# Editing a minibinder against a Bacillus CDI immunity protein

The surface covered by this binder was rich in acidic side chains, spread over strands and loops, with a hydrophobic patch among them where helix and strand residues met. It belonged to a CDI immunity protein domain-containing protein from Bacillus. The binder, 94 residues long, faced it mainly with an arginine-rich first helix and part of a second helix.

Target sequence: MNRILESQQIKESHFPITAFFNVLADSEFLEVIENLSKEVGTAINDVGCTFPCELEPDEESFEGIEFGVIDEEVIVDYPTFYYYLRIACDSYISDFPQYKEKIESLLKVIAQKYNIEEV

Starting binder: RRRRERRRERFLLRLQEAAAALGVEGADDLEVEENMSPSLRRALFFAGNKLDPLKDASKEEKEKAYEEVVEAFAAHREEKIAQVILRIFEKLLQ

Backbone model:
């Protein structure tokens, strides 16, 4: 089940981030979102998420968050990351409303960390 | 680069494991070329995501997934990796 619809993808190069959120199993979703709130990335099968603080010393630094699928990657800025994160979380809450308060708390932490205005 | 290589290795390993389990030949010498087309990458990702759910799926679900995978690779039928993947899904139907 896709959490992020193709029509919600802003542009083609963002496929790695929409694929990342769509491939997560329901049972692992909360743990991954909690890790994202701590700037801890995930590597699951063919997808991955990497924060700048996770780079090895000999790796080229970047600003933003890297998402990768197989041999494709994209670095998105924090507002773009939050846009897709909110969509995925709202979809999950629709299926699992018992986690709404927990997820909204994590979204607030992330929004504050990156100075993103919530609606 | 290092992270990209790890992702490619994981994908190929998953394909090789599925091929071995189903008796499909040709997976051991597969490569994921640099700069593969976006449409092929999408098809590979789509097919890879079908493998785990289909292990316990009904015959109807397996048949639908096979039809979808055939359509996903329609423009890539000559690619060796696509041929191996299509044979994996054929074996899943048996």
């Amino acid at each position: 089940m896709n959490r992020i619809l193709e029509s919600q993808q802003i542009k083609e190069s963002h496929f790695p981030i929409t694929a990342f959120f769509n491939v997560l199993a329901d049972s692992e979703f909360l743990e991954v979102i909690e890790n994202l709130s701590k700037e801890v990335g995930t590597a699951i099968n063919d997808v991955g998420c990497t924060f700048p603080c996770e780079l090895e010393p000999d790796e080229e630094s970047f600003e933003g968050i890297e998402f990768g699928v197989i041999d494709e990657e994209v670095i998105v800025d924090y507002p773009t990351f939050y846009y897709y994160l909110r969509i995925a979380c709202d979809s999950y809450i629709s299926d699992f409303p018992q986690y709404k308060e927990k997820i909204e708390s994590l979204l607030k932490v992330i929004a504050q960390k990156y100075n993103i205005e919530e609606v | 680069r290092r992270r990209r290589e790890r992702r490619r290795e994981r994908f190929l390993l998953r394909l090789q494991e599925a091929a071995a389990a189903l008796g499909v030949e040709g997976a051991d010498d597969l490569e994921v070329e640099e700069n593969m087309s976006p449409s092929l990458r999408r098809a590979l990702f789509f097919a890879g995501n079908k493998l785990d759910p289909l292990k316990d799926a009904s015959k109807e679900e397996k048949e639908k997934a096979y039809e979808e995978v055939v359509e996903a690779f329609a423009a890539h039928r000559e690619e060796k990796i696509a041929q191996v993947i299509l044979r994996i899904f054929e074996k899943l139907l048996q």

All structures, and all verdicts on whether binding rose, fell or held, came from computation rather than measurement. Each round was compared with the reference, meaning the best design up to that point.

## Round 1: R7W and R10D

As a result of R7W and R10D, predicted affinity fell sharply. In the binder's first helix, Arg7 had lain against the target's Val47, Gly68, Val69 and Ile70, hydrogen-bonded to the Ile70 backbone and formed a salt bridge with Glu73. Arg10 had hydrogen-bonded to the backbone of target Asn45. The variant could not be placed reliably. Trading two positive charges for a bulky ring and an acid probably suited this acidic surface poorly, though the swaps could not be judged separately.

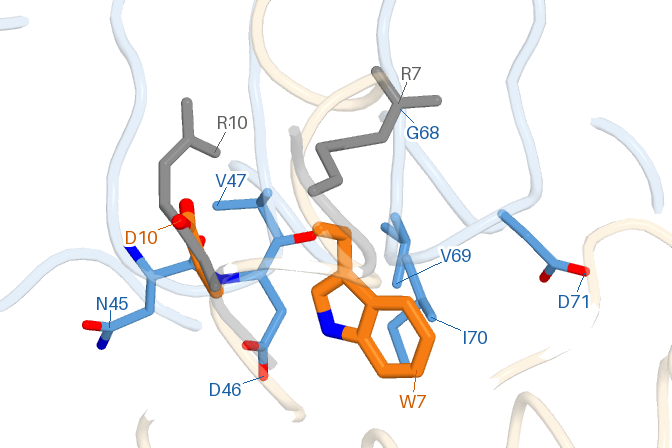
R7W and R10D laid onto the earlier pose near target Asn45, Val47 and Ile70, with old side chains gray, new ones orange and target residues blue. The close-ups each come from a single predicted structure, whose polar contacts are dashed; the text follows the consensus of the predictions, so the two can differ.

## Round 2: R42H

The binder bearing R42H was predicted to engage the target about as tightly as the reference, which stayed. In the second helix, histidine replaced the arginine's salt bridge to target Glu12 with a hydrogen bond and still rested on Phe15. A full positive charge therefore seemed optional here.

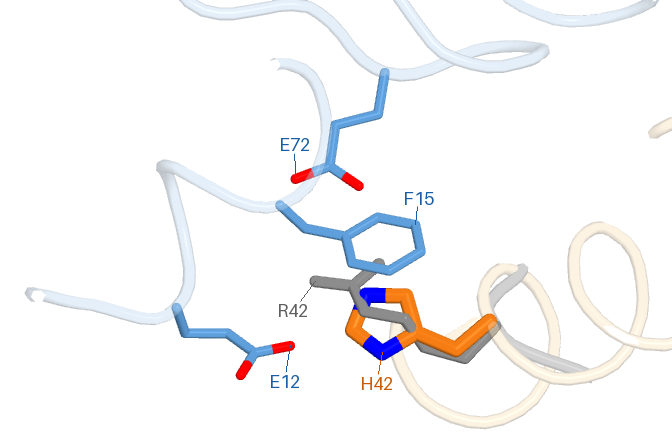
R42H with target Glu12, Phe15 and Glu72.

## Round 3: R2A

With R2A, the modelled binder bound much as before, and the swap was not adopted. Arg2, early in the first helix, had formed salt bridges with target Glu56 and Asp58, while alanine made no lasting contact. Such pairs may be worth little when water competes for the charges.

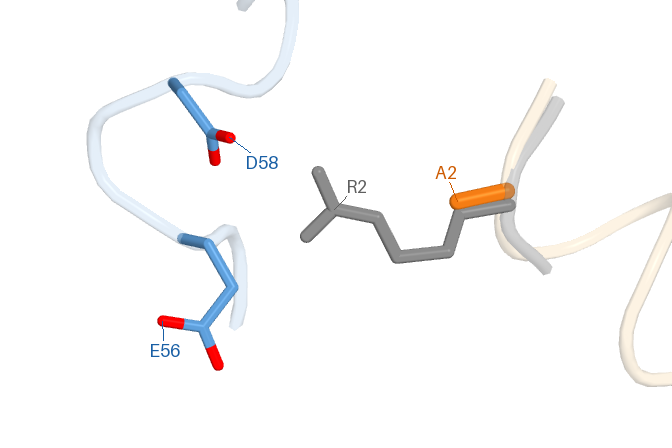
R2A with target Glu56 and Asp58.

## Round 4: L44F

The complex with the L44F variant was computed to be weaker than the reference. Leu44, in the binder's second helix, had only grazed target Ile70, and phenylalanine left the pose uncertain. There may have been too little room for an aromatic ring.

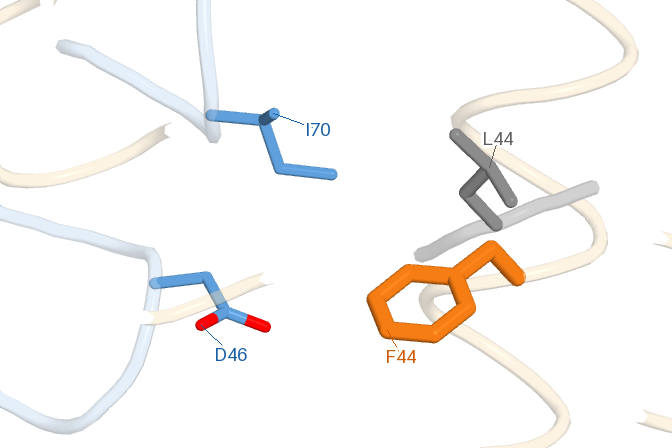
L44F with target Asp46 and Ile70.

## Round 5: R7Q

Given R7Q, the variant was expected to fall far short of the reference. No dependable pose emerged, this time from a single swap. Arginine offers a long stem for packing and a charged tip for hydrogen bonds and salt bridges. Neither glutamine nor the earlier tryptophan has that combination, which the target around Ile70 and Glu73 appeared to need.

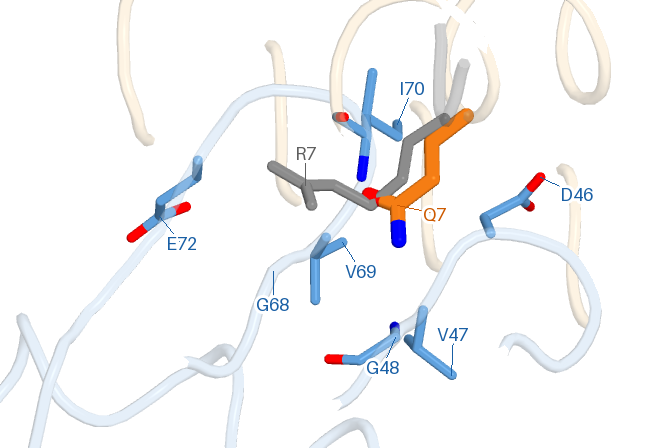
R7Q with target Val47, Gly68, Val69 and Ile70.

## Round 6: V32I

Next came V32I, which improved predicted binding and gave a new reference. In a binder loop, Val32 had only brushed target Ile70 and Asp71. Isoleucine, one carbon larger, settled against Asp71, plausibly filling a small gap. Binder Arg41 also shifted its packing from target Glu72 to Asp71.

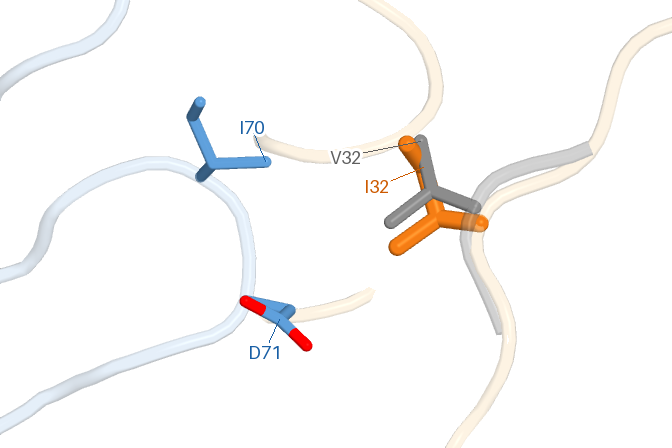
V32I with target Ile70 and Asp71.

## Round 7: R1S and R41G

R1S and R41G together brought a large gain in predicted affinity, and both entered the reference. The binder's terminal Arg1 had hardly reached target Glu66, and serine made no stable contact. In the second helix, Arg41 had formed salt bridges with target Asp71 and Glu72, whereas glycine merely skimmed Ile70.

Binder Arg42 gained a hydrogen bond to the backbone of target Glu12, but other contacts vanished, including that of binder Ile32 with Asp71. The contacts did not explain so large a gain. Relief of crowding or of repulsion among the binder's arginines was possible, and neither swap could take the credit alone.

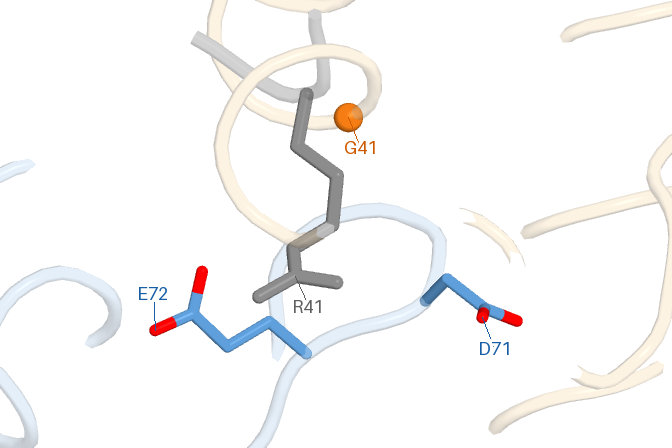
R41G with target Asp71 and Glu72.

## Round 8: D52E

The binder bearing D52E engaged the target about as tightly as the reference in the prediction, and was set aside. Asp52, in the second helix, had been marginally in touch with target Asn45. The longer glutamate found no regular partner, so little seemed to be at stake.

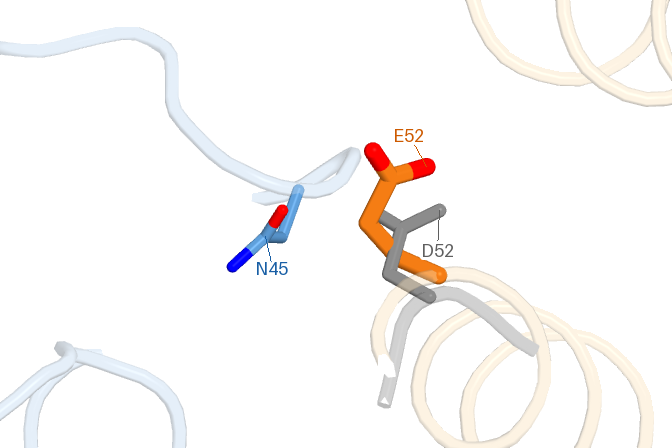
D52E with target Asn45.

## Round 9: R3H

With R3H, the binder was predicted to bind less readily. Histidine kept this first-helix position packed on target Thr50 but lost the salt bridges to Glu59 and Glu66. Binder Arg6 also let go of target Glu56, and new contacts elsewhere did not compensate. Arginine's reach and charge apparently mattered more here than at its neighbour, position 2.

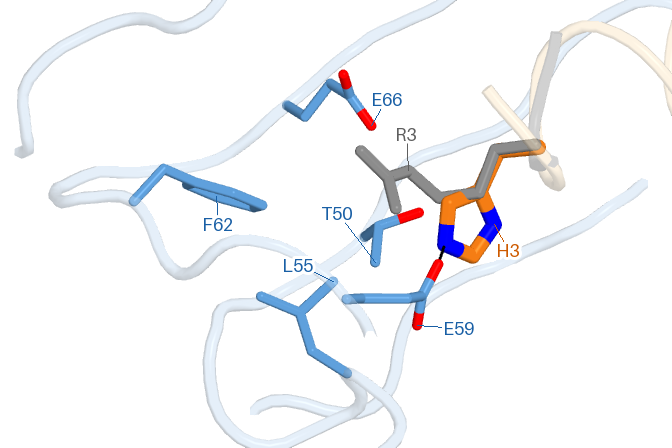
R3H with target Thr50, Glu59 and Glu66.

## Round 10: G48M

The G48M complex was modelled as tighter than the reference and replaced it. Neither glycine nor methionine at this second-helix position held a contact with the target, so the interface offered no explanation. Methionine favors helices more than glycine does and may have steadied the binder.

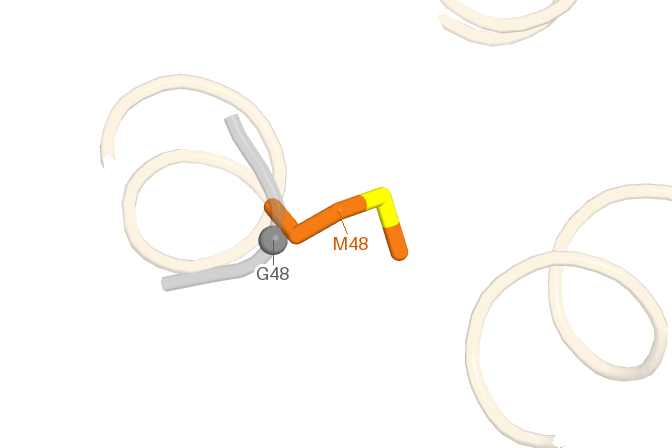
G48M, with no target residue close enough to draw.

## Round 11: K59E and R77P

Given K59E and R77P, the variant was expected to roughly equal the reference, which was retained. Binder positions 59, in the third helix, and 77, in a loop, lay clear of the target before and after. That probably explained the tolerance of both a charge reversal and a proline.

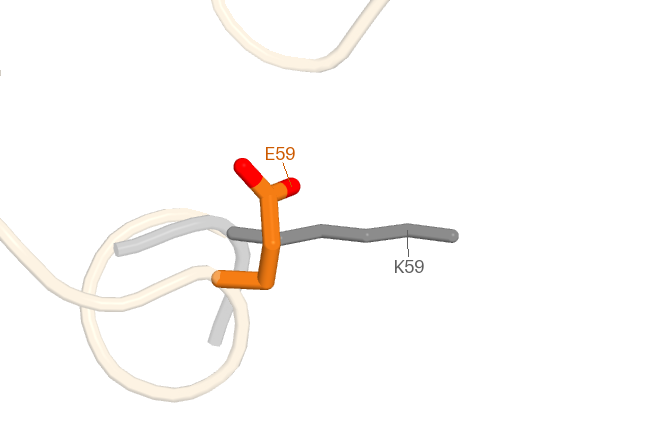
K59E, with no target residue within drawing range.

## Round 12: H76F

H76F left predicted binding essentially unchanged and was not kept. Neither ring at this binder loop position engaged the target, so the added hydrophobicity had no partner there. Binder Phe45 picked up packing on target Asp46, as in the previous round, without evident benefit.

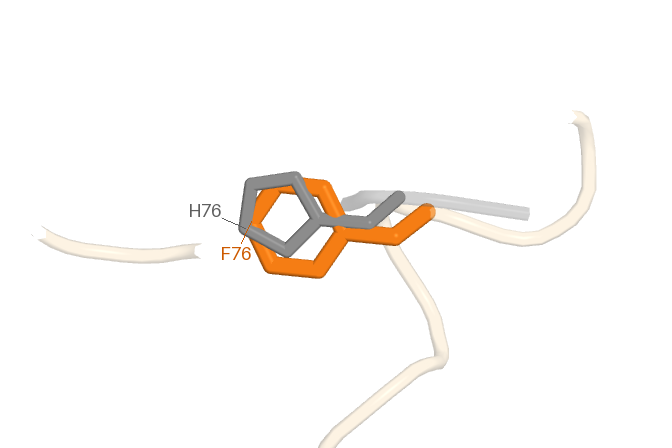
H76F, with no target residue near enough to show.

## Round 13: R2N and R14L

With R2N and R14L, computed affinity was neither gained nor lost, and the reference stood. Binder Asn2 gave up the salt bridges to target Glu56 and Asp58, as alanine had. Further along the first helix, Leu14 kept the packing on target Asn45 but lost the salt bridge to Asp46. Both charges looked dispensable, although added packing by binder Arg4 and Arg7 may have offset their loss.

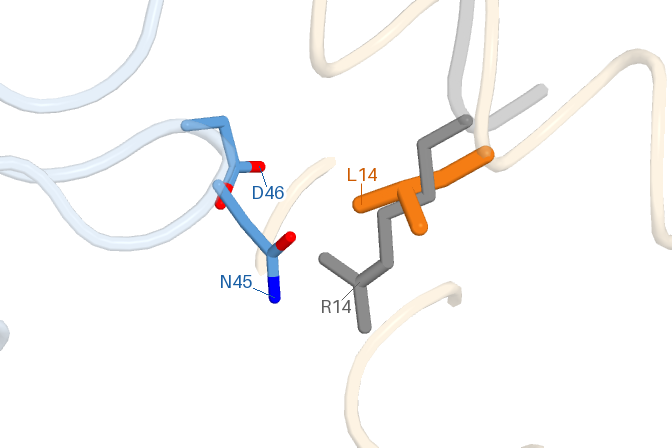
R14L with target Asn45 and Asp46.

## Round 14: F11R and L44W

The binder bearing F11R and L44W was predicted to engage the target far less tightly than the reference. In the first helix, Arg11 kept phenylalanine's contacts with target Asp46 and Ile70 and even added a salt bridge to Asp46. Binder Trp44 lost leucine's faint touch on Ile70. The lost ring at 11 could have been responsible, as could the bulk at 44, which echoed L44F. An extra salt bridge was no guarantee of improvement.

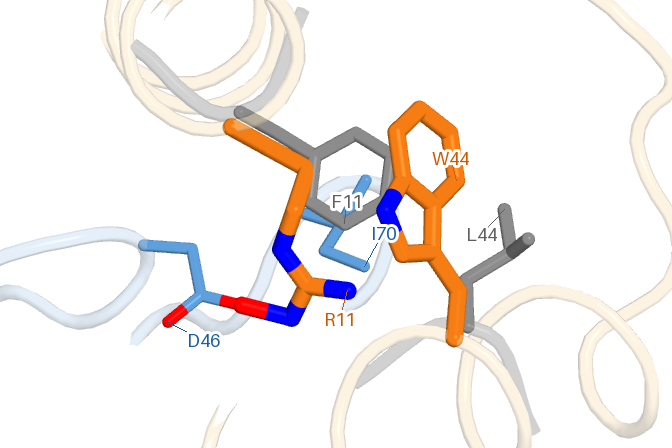
F11R and L44W with target Asp46 and Ile70.

## Round 15: R14L and M36F

Carrying R14L and M36F, the modelled binder bound about as before, so neither swap was retained. Binder Leu14 again kept target Asn45 and lost Asp46. In the loop, Met36 had rested on target Asp71, while phenylalanine leaned on Ile70 and hydrogen-bonded to Asp71 through its own backbone. This position seemed to accept either hydrophobic side chain.

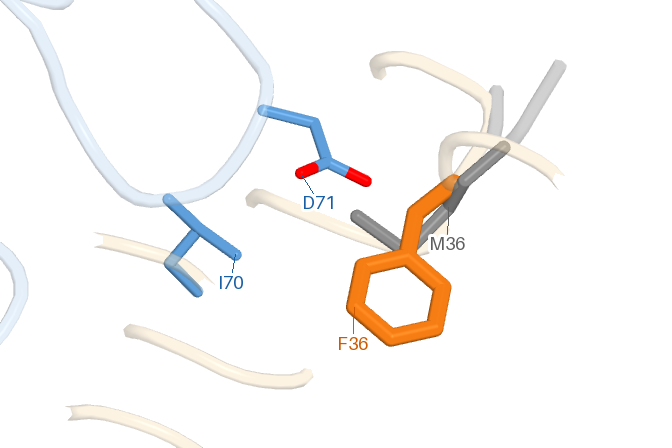
M36F with target Ile70 and Asp71.

## Round 16: F11I and M36F

The complex with the F11I and M36F variant was predicted to be weaker than the reference. Binder Ile11 still packed on target Asp46 and Ile70, and Phe36 lay on Asp71 as methionine had. Since M36F had been tolerated in another pairing, suspicion fell on F11I, though it was never tested alone. A broad, flat ring may cover this spot better than isoleucine or arginine.

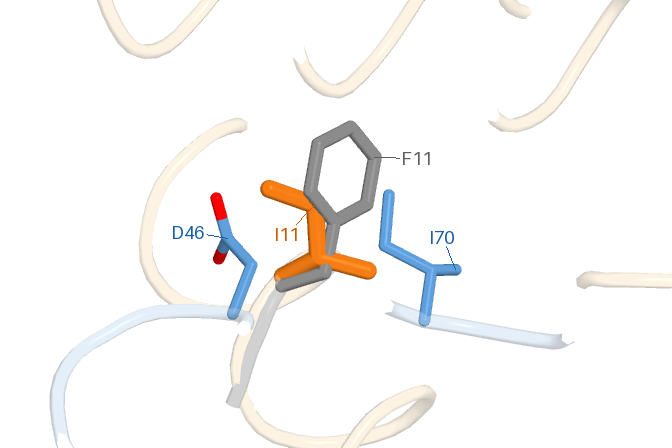
F11I with target Asp46 and Ile70.

## Round 17: S39T and F45G

Given S39T and F45G, both in the second helix, the variant was expected to fall short of the reference in binding. Binder position 39 stayed off the target with either residue. Phe45 had covered the target's hydrophobic patch of Phe15, Ala19, Val23, Val47 and Val69, whereas glycine scarcely reached Asp46 and Ile70. Uncovering that patch was the likelier cause, although the swaps were not separated.

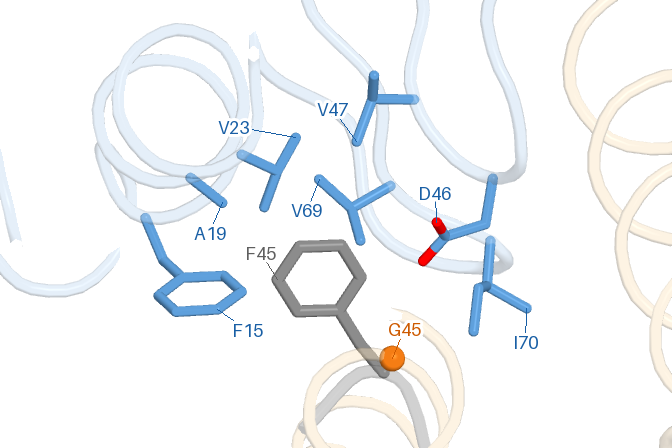
F45G with target Phe15, Ala19, Val23, Val47 and Val69.

## The resulting design

The best design was the round 10 reference, carrying R1S, V32I, R41G and G48M. It was predicted to bind far better than the start, with a confidently modelled interface.

Final binder: SRRRERRRERFLLRLQEAAAALGVEGADDLEIEENMSPSLGRALFFAMNKLDPLKDASKEEKEKAYEEVVEAFAAHREEKIAQVILRIFEKLLQ

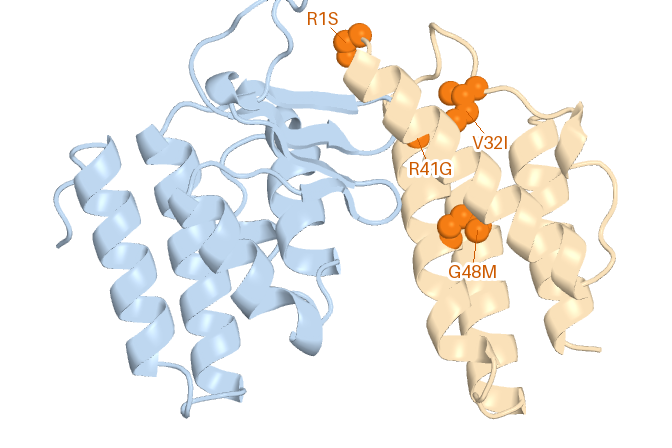
The whole final complex, with the target pale blue, the binder pale orange and side chains that differ from the start as orange spheres.

## What this target wants from a binder

The predictions favored long, positive side chains at particular binder positions: above all Arg7, lying along target Gly68 to Ile70 and pairing with Glu73, and also Arg3, reaching Glu59 and Glu66. Less directly, they favored aromatic rings, with binder Phe11 against target Asp46 and Ile70 and binder Phe45 on the hydrophobic patch. Binder Arg4 and Arg8 bridged to target Glu73 and Asp71 respectively but were never varied.

Elsewhere on the binder, the predictions preferred isoleucine at 32, methionine at 48, and serine at 1 together with glycine at 41, and they allowed alternatives at 2, 14, 36 and 42. They argued against replacing Arg7 or Arg3, removing the rings at 11 or 45, or putting an aromatic residue at 44. Even on so acidic a target, the placement of a salt bridge appeared to matter more than the total number.